The target is an acyl carrier protein from Hyellaceae, or possibly one domain of it: MVSETVGNIVSNCLDIEPEHVTPTANLANDLGMDSLSWQELLITLEERFAIQISDEIAGTLVTVQELIERVVLIIQAKNKQSLQLQL

The starting binder is an antibody Fv: VH: QVQLQESGPGLVKPSETLSVTCTVSGGSVSFLKVDWGWIRQPPGKGLEWIGSIDGFGKTNYNPSLKSRVTISVDTSKNQFSLKLSSVTAADTAVYYCARIEVMRDRTERGVGIYYFDHWGQGTLVTVSS VL: DIQMTQSPSTLSASVGDSVTITCRASQSISSYLAWYQQKPGKAPKLLIYKASTLQSGVPSRFSGSGSGTEFTLTISSLQPDDFATYYCQQDYSTPYTFGQGTKLEIK

Modelled complex:
Amino acid sequence: MVSETVGNIVSNCLDIEPEHVTPTANLANDLGMDSLSWQELLITLEERFAIQISDEIAGTLVTVQELIERVVLIIQAKNKQSLQLQL
Amino acid sequence: QVQLQESGPGLVKPSETLSVTCTVSGGSVSFLKVDWGWIRQPPGKGLEWIGSIDGFGKTNYNPSLKSRVTISVDTSKNQFSLKLSSVTAADTAVYYCARIEVMRDRTERGVGIYYFDHWGQGTLVTVSS
Amino acid sequence: DIQMTQSPSTLSASVGDSVTITCRASQSISSYLAWYQQKPGKAPKLLIYKASTLQSGVPSRFSGSGSGTEFTLTISSLQPDDFATYYCQQDYSTPYTFGQGTKLEIK
């Protein structure tokens, strides 16, 4: 679910076919990411999942799988924090 | 705060390769939200954009210089460099490195805004026999 | 390439005056224009981007306007620190190009 959504967002931001967005694909070398498309991708992910992706974290991401895993972790941390506030 | 510092030889002979290195501190050359650029200014004259490189390694060169220009990054030293081959006296200038802020234009999808928000102090390179 | 032409080339004014510098593009560049200030022996400093947006830390007496082919930089209530050379730059398309500069001198 999150992985499929992230993959579709990457495909749309780069105007590439979804089947090219594989877990091992290198965002720059394989998919052609540049500074402008990177900003569009980050903003779209942040808006879609209501999360914030820090510049420090964003700078460590090289593959599609790394991006998906980091987005999942950020969503999980947000959900855990919300549950703790209700308790 | 990001700071940029140029270094290189001040004198280069005609037909040789001009080489200048920019050392970045207070930020990373691998930062994916900016580009890194080179601009030159002949003494007493205006500014000319030479080219740029981003954190993904993508380069963009001024067509007037493209056949002679190479811009590269050394992530281990947090530096990016300019090489300009086959120089003549016309290449005598102050060479600036700069950070290029890249922003999405929120009023128009797929369009970017590019400006030089941090500059090095510049280094004069003289091409002379 | 998009040519940027500034006018005037040299402008004399007194502290407290208001001045306007014009930049014209050889084709429409929408609003993709920046203004820089440069003092002798120093690197340029960004003042304004996207024609009218003031860079952080730049005094509000600097303002920019325009779109298409004609742009202005206005400096109200000139201070001694404002006497410098000013450059416009288009970021509409590569190669990015600069105006030839306007030197603002103390009268």

The site centres on a helical stretch of the target from S35 to E46, flanked by the preceding loop and by a second helical segment around D55. It mixes hydrophobic side chains such as L36 and W38 with acidic ones such as D34, E40 and D55. The starting design engages it through all three heavy-chain complementarity-determining regions (CDRs). Numbering is sequential along each chain. Every structure and outcome described here is computed rather than measured.

## Step 1: L32->I/F56->Y/R109->Q

Heavy-chain L32, in CDR-H1, rests on target W38 and hydrogen-bonds to S35 through the backbone. Heavy-chain F56, in CDR-H2, lies against target A28, M33, D34 and W38, while R109, in CDR-H3, has no consistent partner. The predicted effect of L32->I/F56->Y/R109->Q is to reduce binding, and the starting design remains the working design. No reliable pose emerges, so any explanation is tentative, but both residues touching W38 have changed.

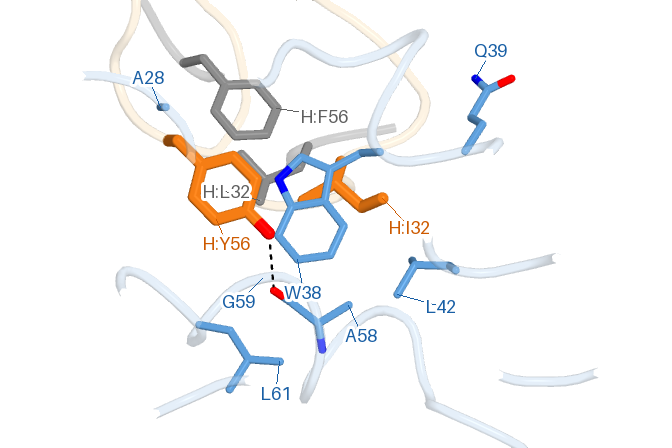
Heavy-chain F56->Y and L32->I near target A28, W38 and G59, with old side chains in gray, new ones in orange and target residues in blue. Here and below, any dashes link polar atoms that lie close in one sampled model; the discussion ignores those that don't recur across predictions.

## Step 2: F56->Y/V102->Q/G112->W

F56->Y is now combined with two CDR-H3 substitutions. Heavy-chain V102 sits against target S35 and L36 and makes a backbone hydrogen bond with Q39, and G112 grazes L36. The variant's affinity is estimated to be lower than that of the working design. Its placement is uncertain, though a polar glutamine and a bulky tryptophan could each fit poorly beside the hydrophobic L36.

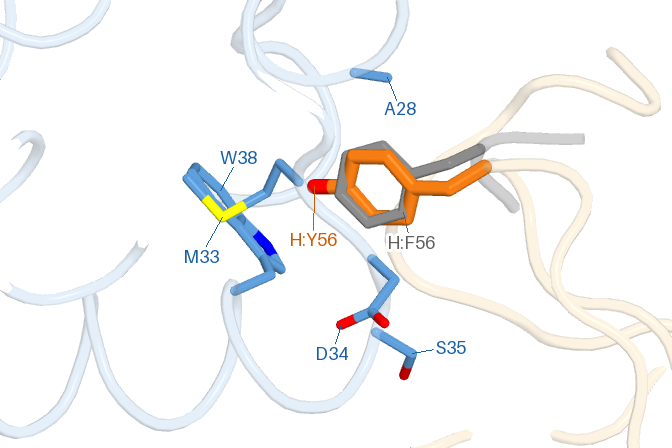
Heavy-chain F56->Y with target A28, M33, D34, S35 and W38.

## Step 3: L32->M/F56->Y

This step alters only heavy-chain L32 and F56, the pair sharing target W38. Given L32->M/F56->Y, binding is expected to be diminished, and the complex is again poorly defined. Methionine keeps position 32 hydrophobic and tyrosine keeps position 56 aromatic, which suggests that chemical class alone is not enough here.

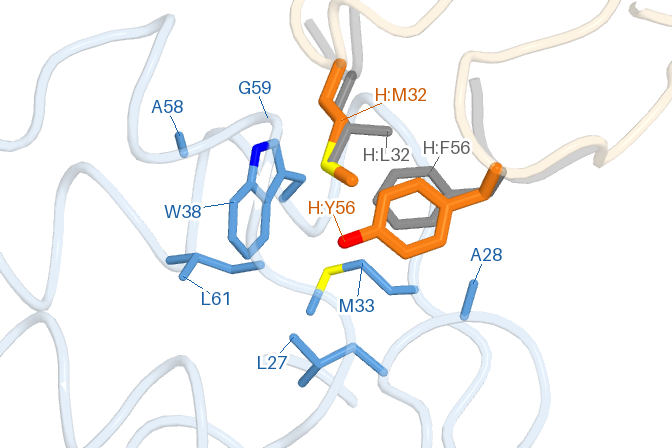
Heavy-chain F56->Y and L32->M near target M33, W38 and L61.

## Step 4: F56->Y/R106->M

Here F56->Y accompanies a change at heavy-chain R106, a CDR-H3 residue that only brushes target I43. Together they are predicted to weaken binding, with no dependable pose. All four tyrosine variants have now fallen behind, so its added hydroxyl may be hard to accommodate against target A28, M33 and W38, although it is never tested alone.

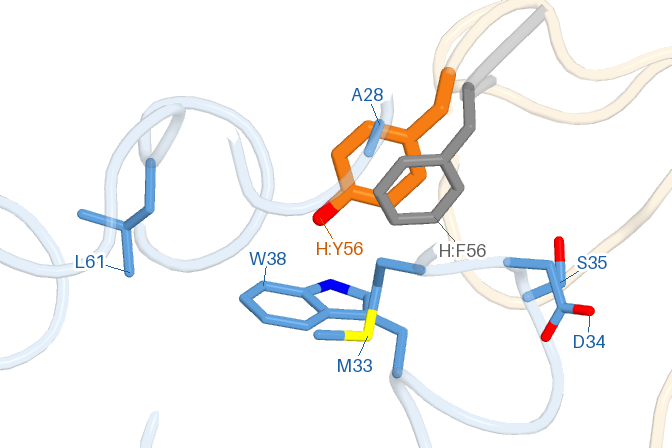
Heavy-chain F56->Y among target A28, M33, W38 and L61.

## Step 5: F31->R/L32->F/V111->I

In CDR-H1, heavy-chain F31 leans on target D55 and L32 on W38; in CDR-H3, V111 lightly touches L36. Estimated affinity falls below that of the working design, and the new contacts cannot be established. Arginine might in principle pair with D55, but any such benefit seems outweighed, perhaps by losing one aromatic ring and crowding another against W38.

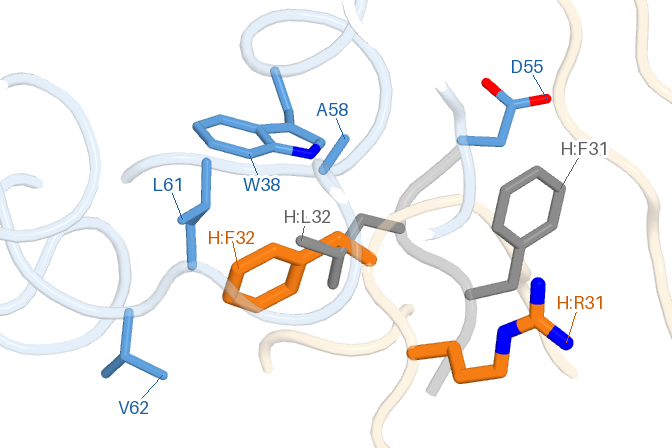
Heavy-chain L32->F and F31->R near target W38, D55 and L61.

## Step 6: F56->L/M103->Q/R109->Y

Heavy-chain F56 exchanges its ring for an aliphatic side chain. M103 has only marginal contact with target L36 and Q39, and R109 has none that persists. With these substitutions, weaker binding is expected. No trustworthy pose is available, but leucine plausibly covers less of the patch around target M33 and W38 than phenylalanine does.

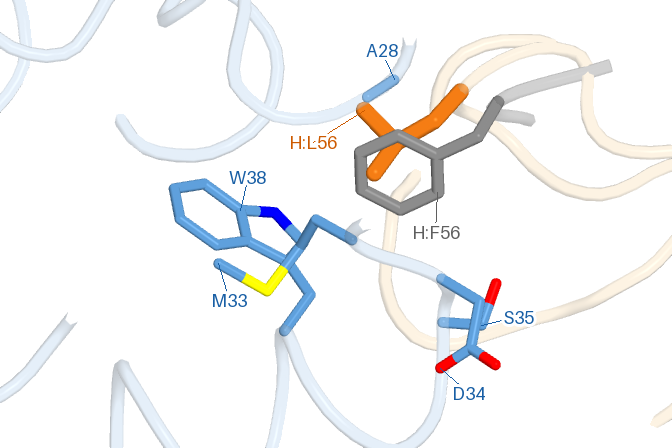
Heavy-chain F56->L with target A28, M33, D34, S35 and W38.

## Step 7: L32->N/K58->N/G112->F

Heavy-chain L32 contacts target W38, K58 in CDR-H2 forms a salt bridge with D34, and G112 lies at the edge of L36. The combination is predicted to reduce binding and leaves the pose unresolved. It removes a hydrophobic side chain and a complementary charge while adding bulk in place of glycine, and any of these could be responsible.

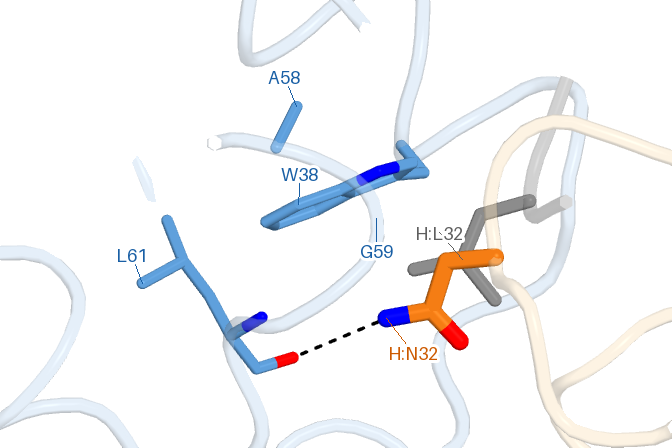
Heavy-chain L32->N near target W38, A58, G59 and L61.

## Step 8: K33->L/E108->I

Heavy-chain K33, in CDR-H1, lies against target Q39 and D55, with a backbone hydrogen bond to the first and a salt bridge to the second. E108, in CDR-H3, has no stable contact. The variant's affinity is estimated to be far higher, and it becomes the working design.

Heavy-chain L33 now nestles against target D55, A58 and G59, and its neighbours find new partners. Heavy-chain F31 leaves D55 for G59 and T60, L32 gains a backbone-to-backbone hydrogen bond with G59, and both L32 and V34 lose their bonds to S35. Alanine and glycine offer a shallow, nonpolar surface that probably suits leucine better than a charged amine. Heavy-chain I108 still has no regular partner, so the contacts point to position 33, although removing a negative charge near an acidic target may also help.

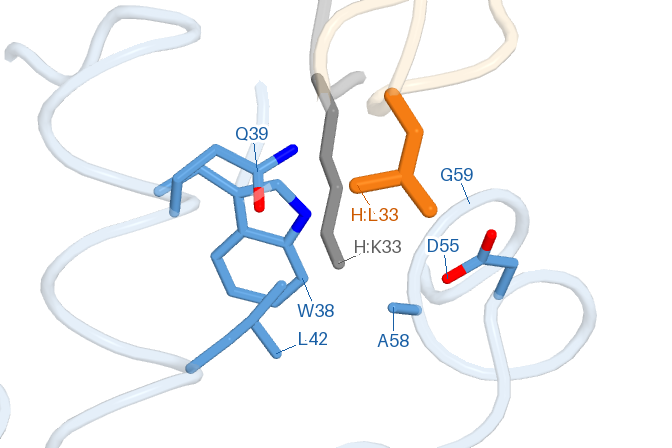
Heavy-chain K33->L with target W38, Q39, L42, D55, A58 and G59.

## Step 9: F31->S/D35->L

Heavy-chain F31 now covers target G59 and T60, while heavy-chain D35 hydrogen-bonds to target S35. Given F31->S/D35->L, binding is expected to be greatly diminished, and no convincing pose remains. Serine is probably too small to replace the ring, and the leucine side chain cannot accept a hydrogen bond.

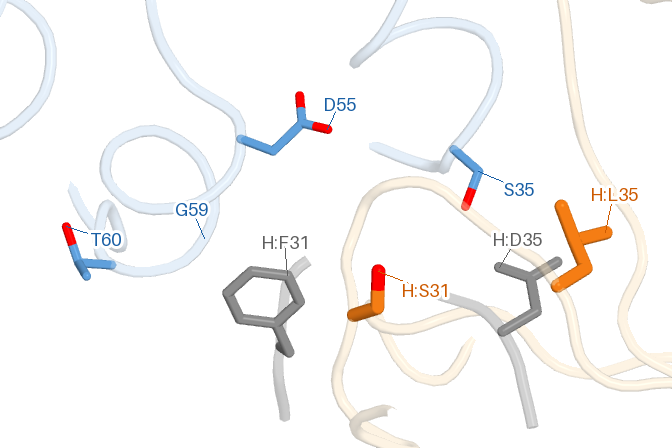
Heavy-chain F31->S and D35->L with target S35, D55, G59 and T60.

## Step 10: L33->I/R104->Y/G112->S

Heavy-chain L33 contacts target D55, A58 and G59, and G112 skims L36. In the working design, R104 of CDR-H3 runs along target Q39, L42 and I43, hydrogen-bonds to Q39 and the I53 backbone, and forms salt bridges with E46 and D55. These substitutions are predicted to reduce binding sharply. The pose is indeterminate, but tyrosine cannot reproduce those salt bridges, and isoleucine, which branches nearer the backbone, may fit less well than leucine.

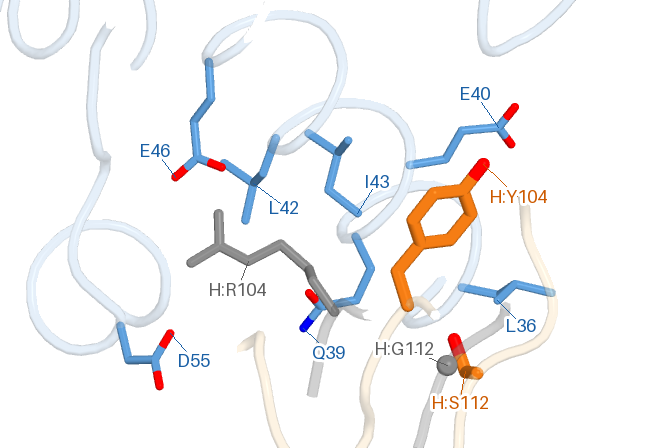
Heavy-chain R104->Y and G112->S near target L36, Q39, I43, E46 and D55.

## Step 11: R104->W/G112->P

This step keeps heavy-chain L33 and again replaces R104, with its acidic partners, and G112, beside target L36. The estimated affinity is far below that of the working design, with no reliable placement. Tryptophan supplies surface but no charge for target E46 and D55, and proline may distort a loop that depends on glycine's flexibility.

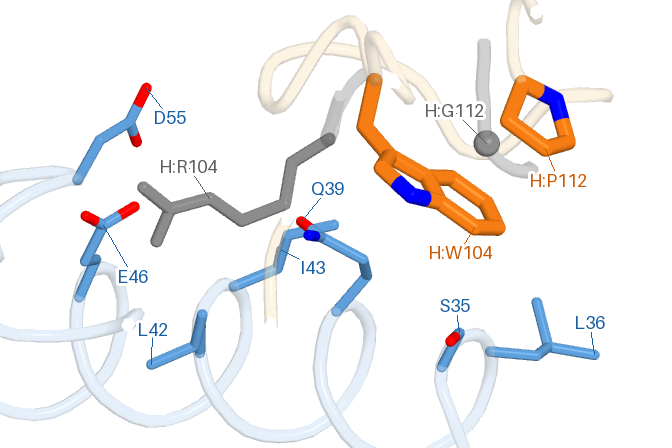
Heavy-chain R104->W and G112->P near target L36, Q39, E46 and D55.

## Step 12: G112->R/Y114->K

Both heavy-chain residues are peripheral: G112 just reaches target L36, and Y114, also in CDR-H3, just reaches S35 and L36. With G112->R/Y114->K, much weaker binding is expected, and the pose becomes uncertain. Such faint contacts do not explain so large a loss. Long, charged side chains may be unwelcome beside L36, or may disturb the loop itself.

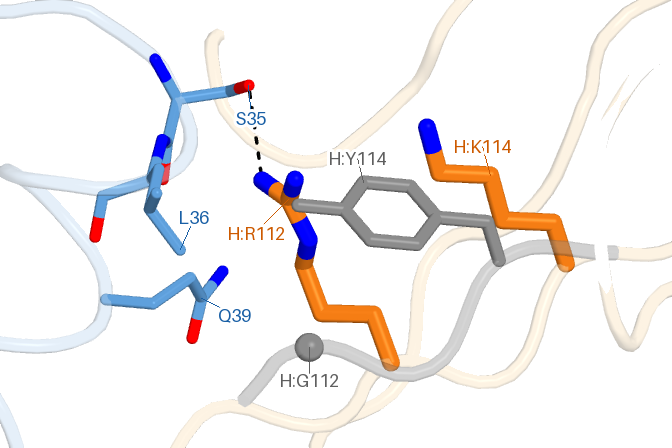
Heavy-chain G112->R and Y114->K near target S35, L36 and Q39.

## Step 13: D105->S/R109->L/Y114->V

Within CDR-H3, D105 grazes target I43 and Y114 grazes S35 and L36. Heavy-chain R109, in this working design, forms salt bridges with target E40 and E47 and a hydrogen bond with T44. The predicted effect is to lower binding.

Heavy-chain S105 still brushes I43, but L109 and V114 make no lasting contact. Heavy-chain R106 gains a salt bridge with target E47, and heavy-chain E101 no longer sits close to the like-charged D55. These gains apparently fail to offset the lost interactions, most visibly those of R109.

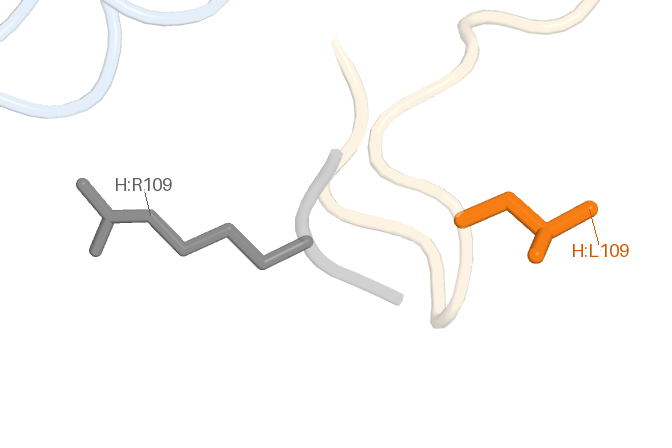
Heavy-chain R109->L, shown with the old binder laid onto the new pose and no target residue close enough to be drawn.

## Step 14: G55->A/K58->R/V111->Q

In CDR-H2, G55 lightly touches target A28, and K58 lies against D34 and forms a salt bridge with it. Heavy-chain V111 borders target L36 and E40. The variant's affinity is estimated to be higher, and it becomes the working design.

Heavy-chain A55 still grazes A28, Q111 grazes only L36, and R58 rests on D34 without the salt bridge. These contacts do not account for the gain. Alanine may stiffen CDR-H2, or arginine may offer a broader contact surface, but no substitution can be credited individually.

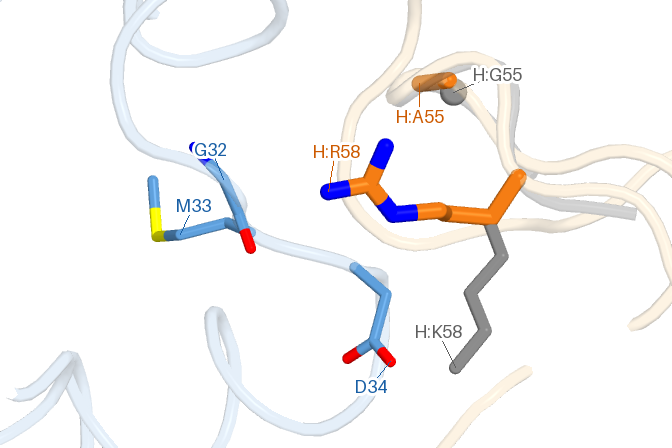
Heavy-chain K58->R and G55->A near target G32, M33 and D34.

## Step 15: L33->K/R58->K

Two heavy-chain positions return to lysine: L33, which lies against target D55, A58 and G59, and R58, which lies against D34. Given these reversions, binding is expected to be greatly diminished, and the working design is retained.

Both lysines recover their salt bridges, to D55 and D34 respectively. However, heavy-chain F31 loses target G59 and T60, and L32 loses its backbone bond with G59. This undoes the gains of step 8 even though heavy-chain I108 remains. Position 58 also changes, but the likeliest reading is that leucine at 33 seats the whole CDR-H1 segment, which matters more than the ion pairs.

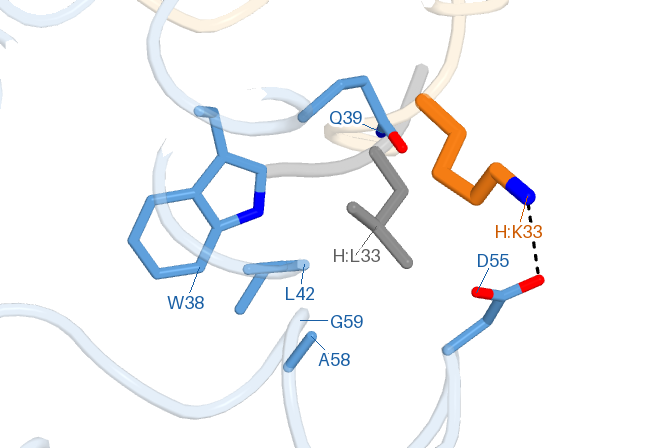
Heavy-chain L33->K with target W38, Q39, L42, D55, A58 and G59.

## The resulting design

The best design comes from step 14 and carries heavy-chain K33->L/G55->A/K58->R/E108->I/V111->Q, with the light chain unchanged. Its interface is modelled with confidence, and it is predicted to bind far better than the starting design.

Its sequence is: VH: QVQLQESGPGLVKPSETLSVTCTVSGGSVSFLLVDWGWIRQPPGKGLEWIGSIDAFGRTNYNPSLKSRVTISVDTSKNQFSLKLSSVTAADTAVYYCARIEVMRDRTIRGQGIYYFDHWGQGTLVTVSS VL: DIQMTQSPSTLSASVGDSVTITCRASQSISSYLAWYQQKPGKAPKLLIYKASTLQSGVPSRFSGSGSGTEFTLTISSLQPDDFATYYCQQDYSTPYTFGQGTKLEIK

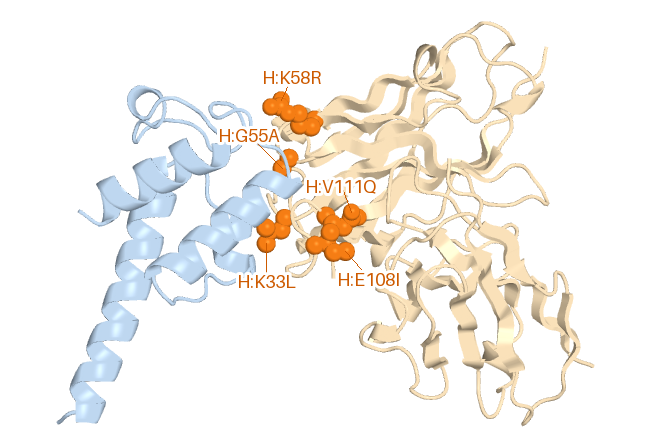
The final complex, with the target in pale blue, the binder in pale orange and side chains that differ from the start as orange spheres.

## What the target asks of a binder

The predictions favor a hydrophobic heavy-chain CDR-H1: phenylalanine at 31 over target G59 and T60, leucine at 32 against W38 and bonded to the G59 backbone, and leucine at 33 against D55, A58 and G59. Phenylalanine at heavy-chain 56 covers the target patch formed by L27, A28, M33 and W38, with R58 alongside on D34. Target S35 takes hydrogen bonds from heavy-chain D35 and D54, and heavy-chain V102 supplies a compact contact with S35 and a backbone bond to Q39.

The acidic helix favors arginines in CDR-H3, although their partners vary between models. In the final complex, heavy-chain R104 pairs with target E40 and R106 with E46, and both lie against I43.

The predictions argue against lysine at heavy-chain 33 despite its salt bridge, tyrosine or leucine at 56, aromatic replacements for R104, removal of R109, and replacement of G112 beside target L36. Because every substitution was tested alongside others, these are preferences inferred from combinations.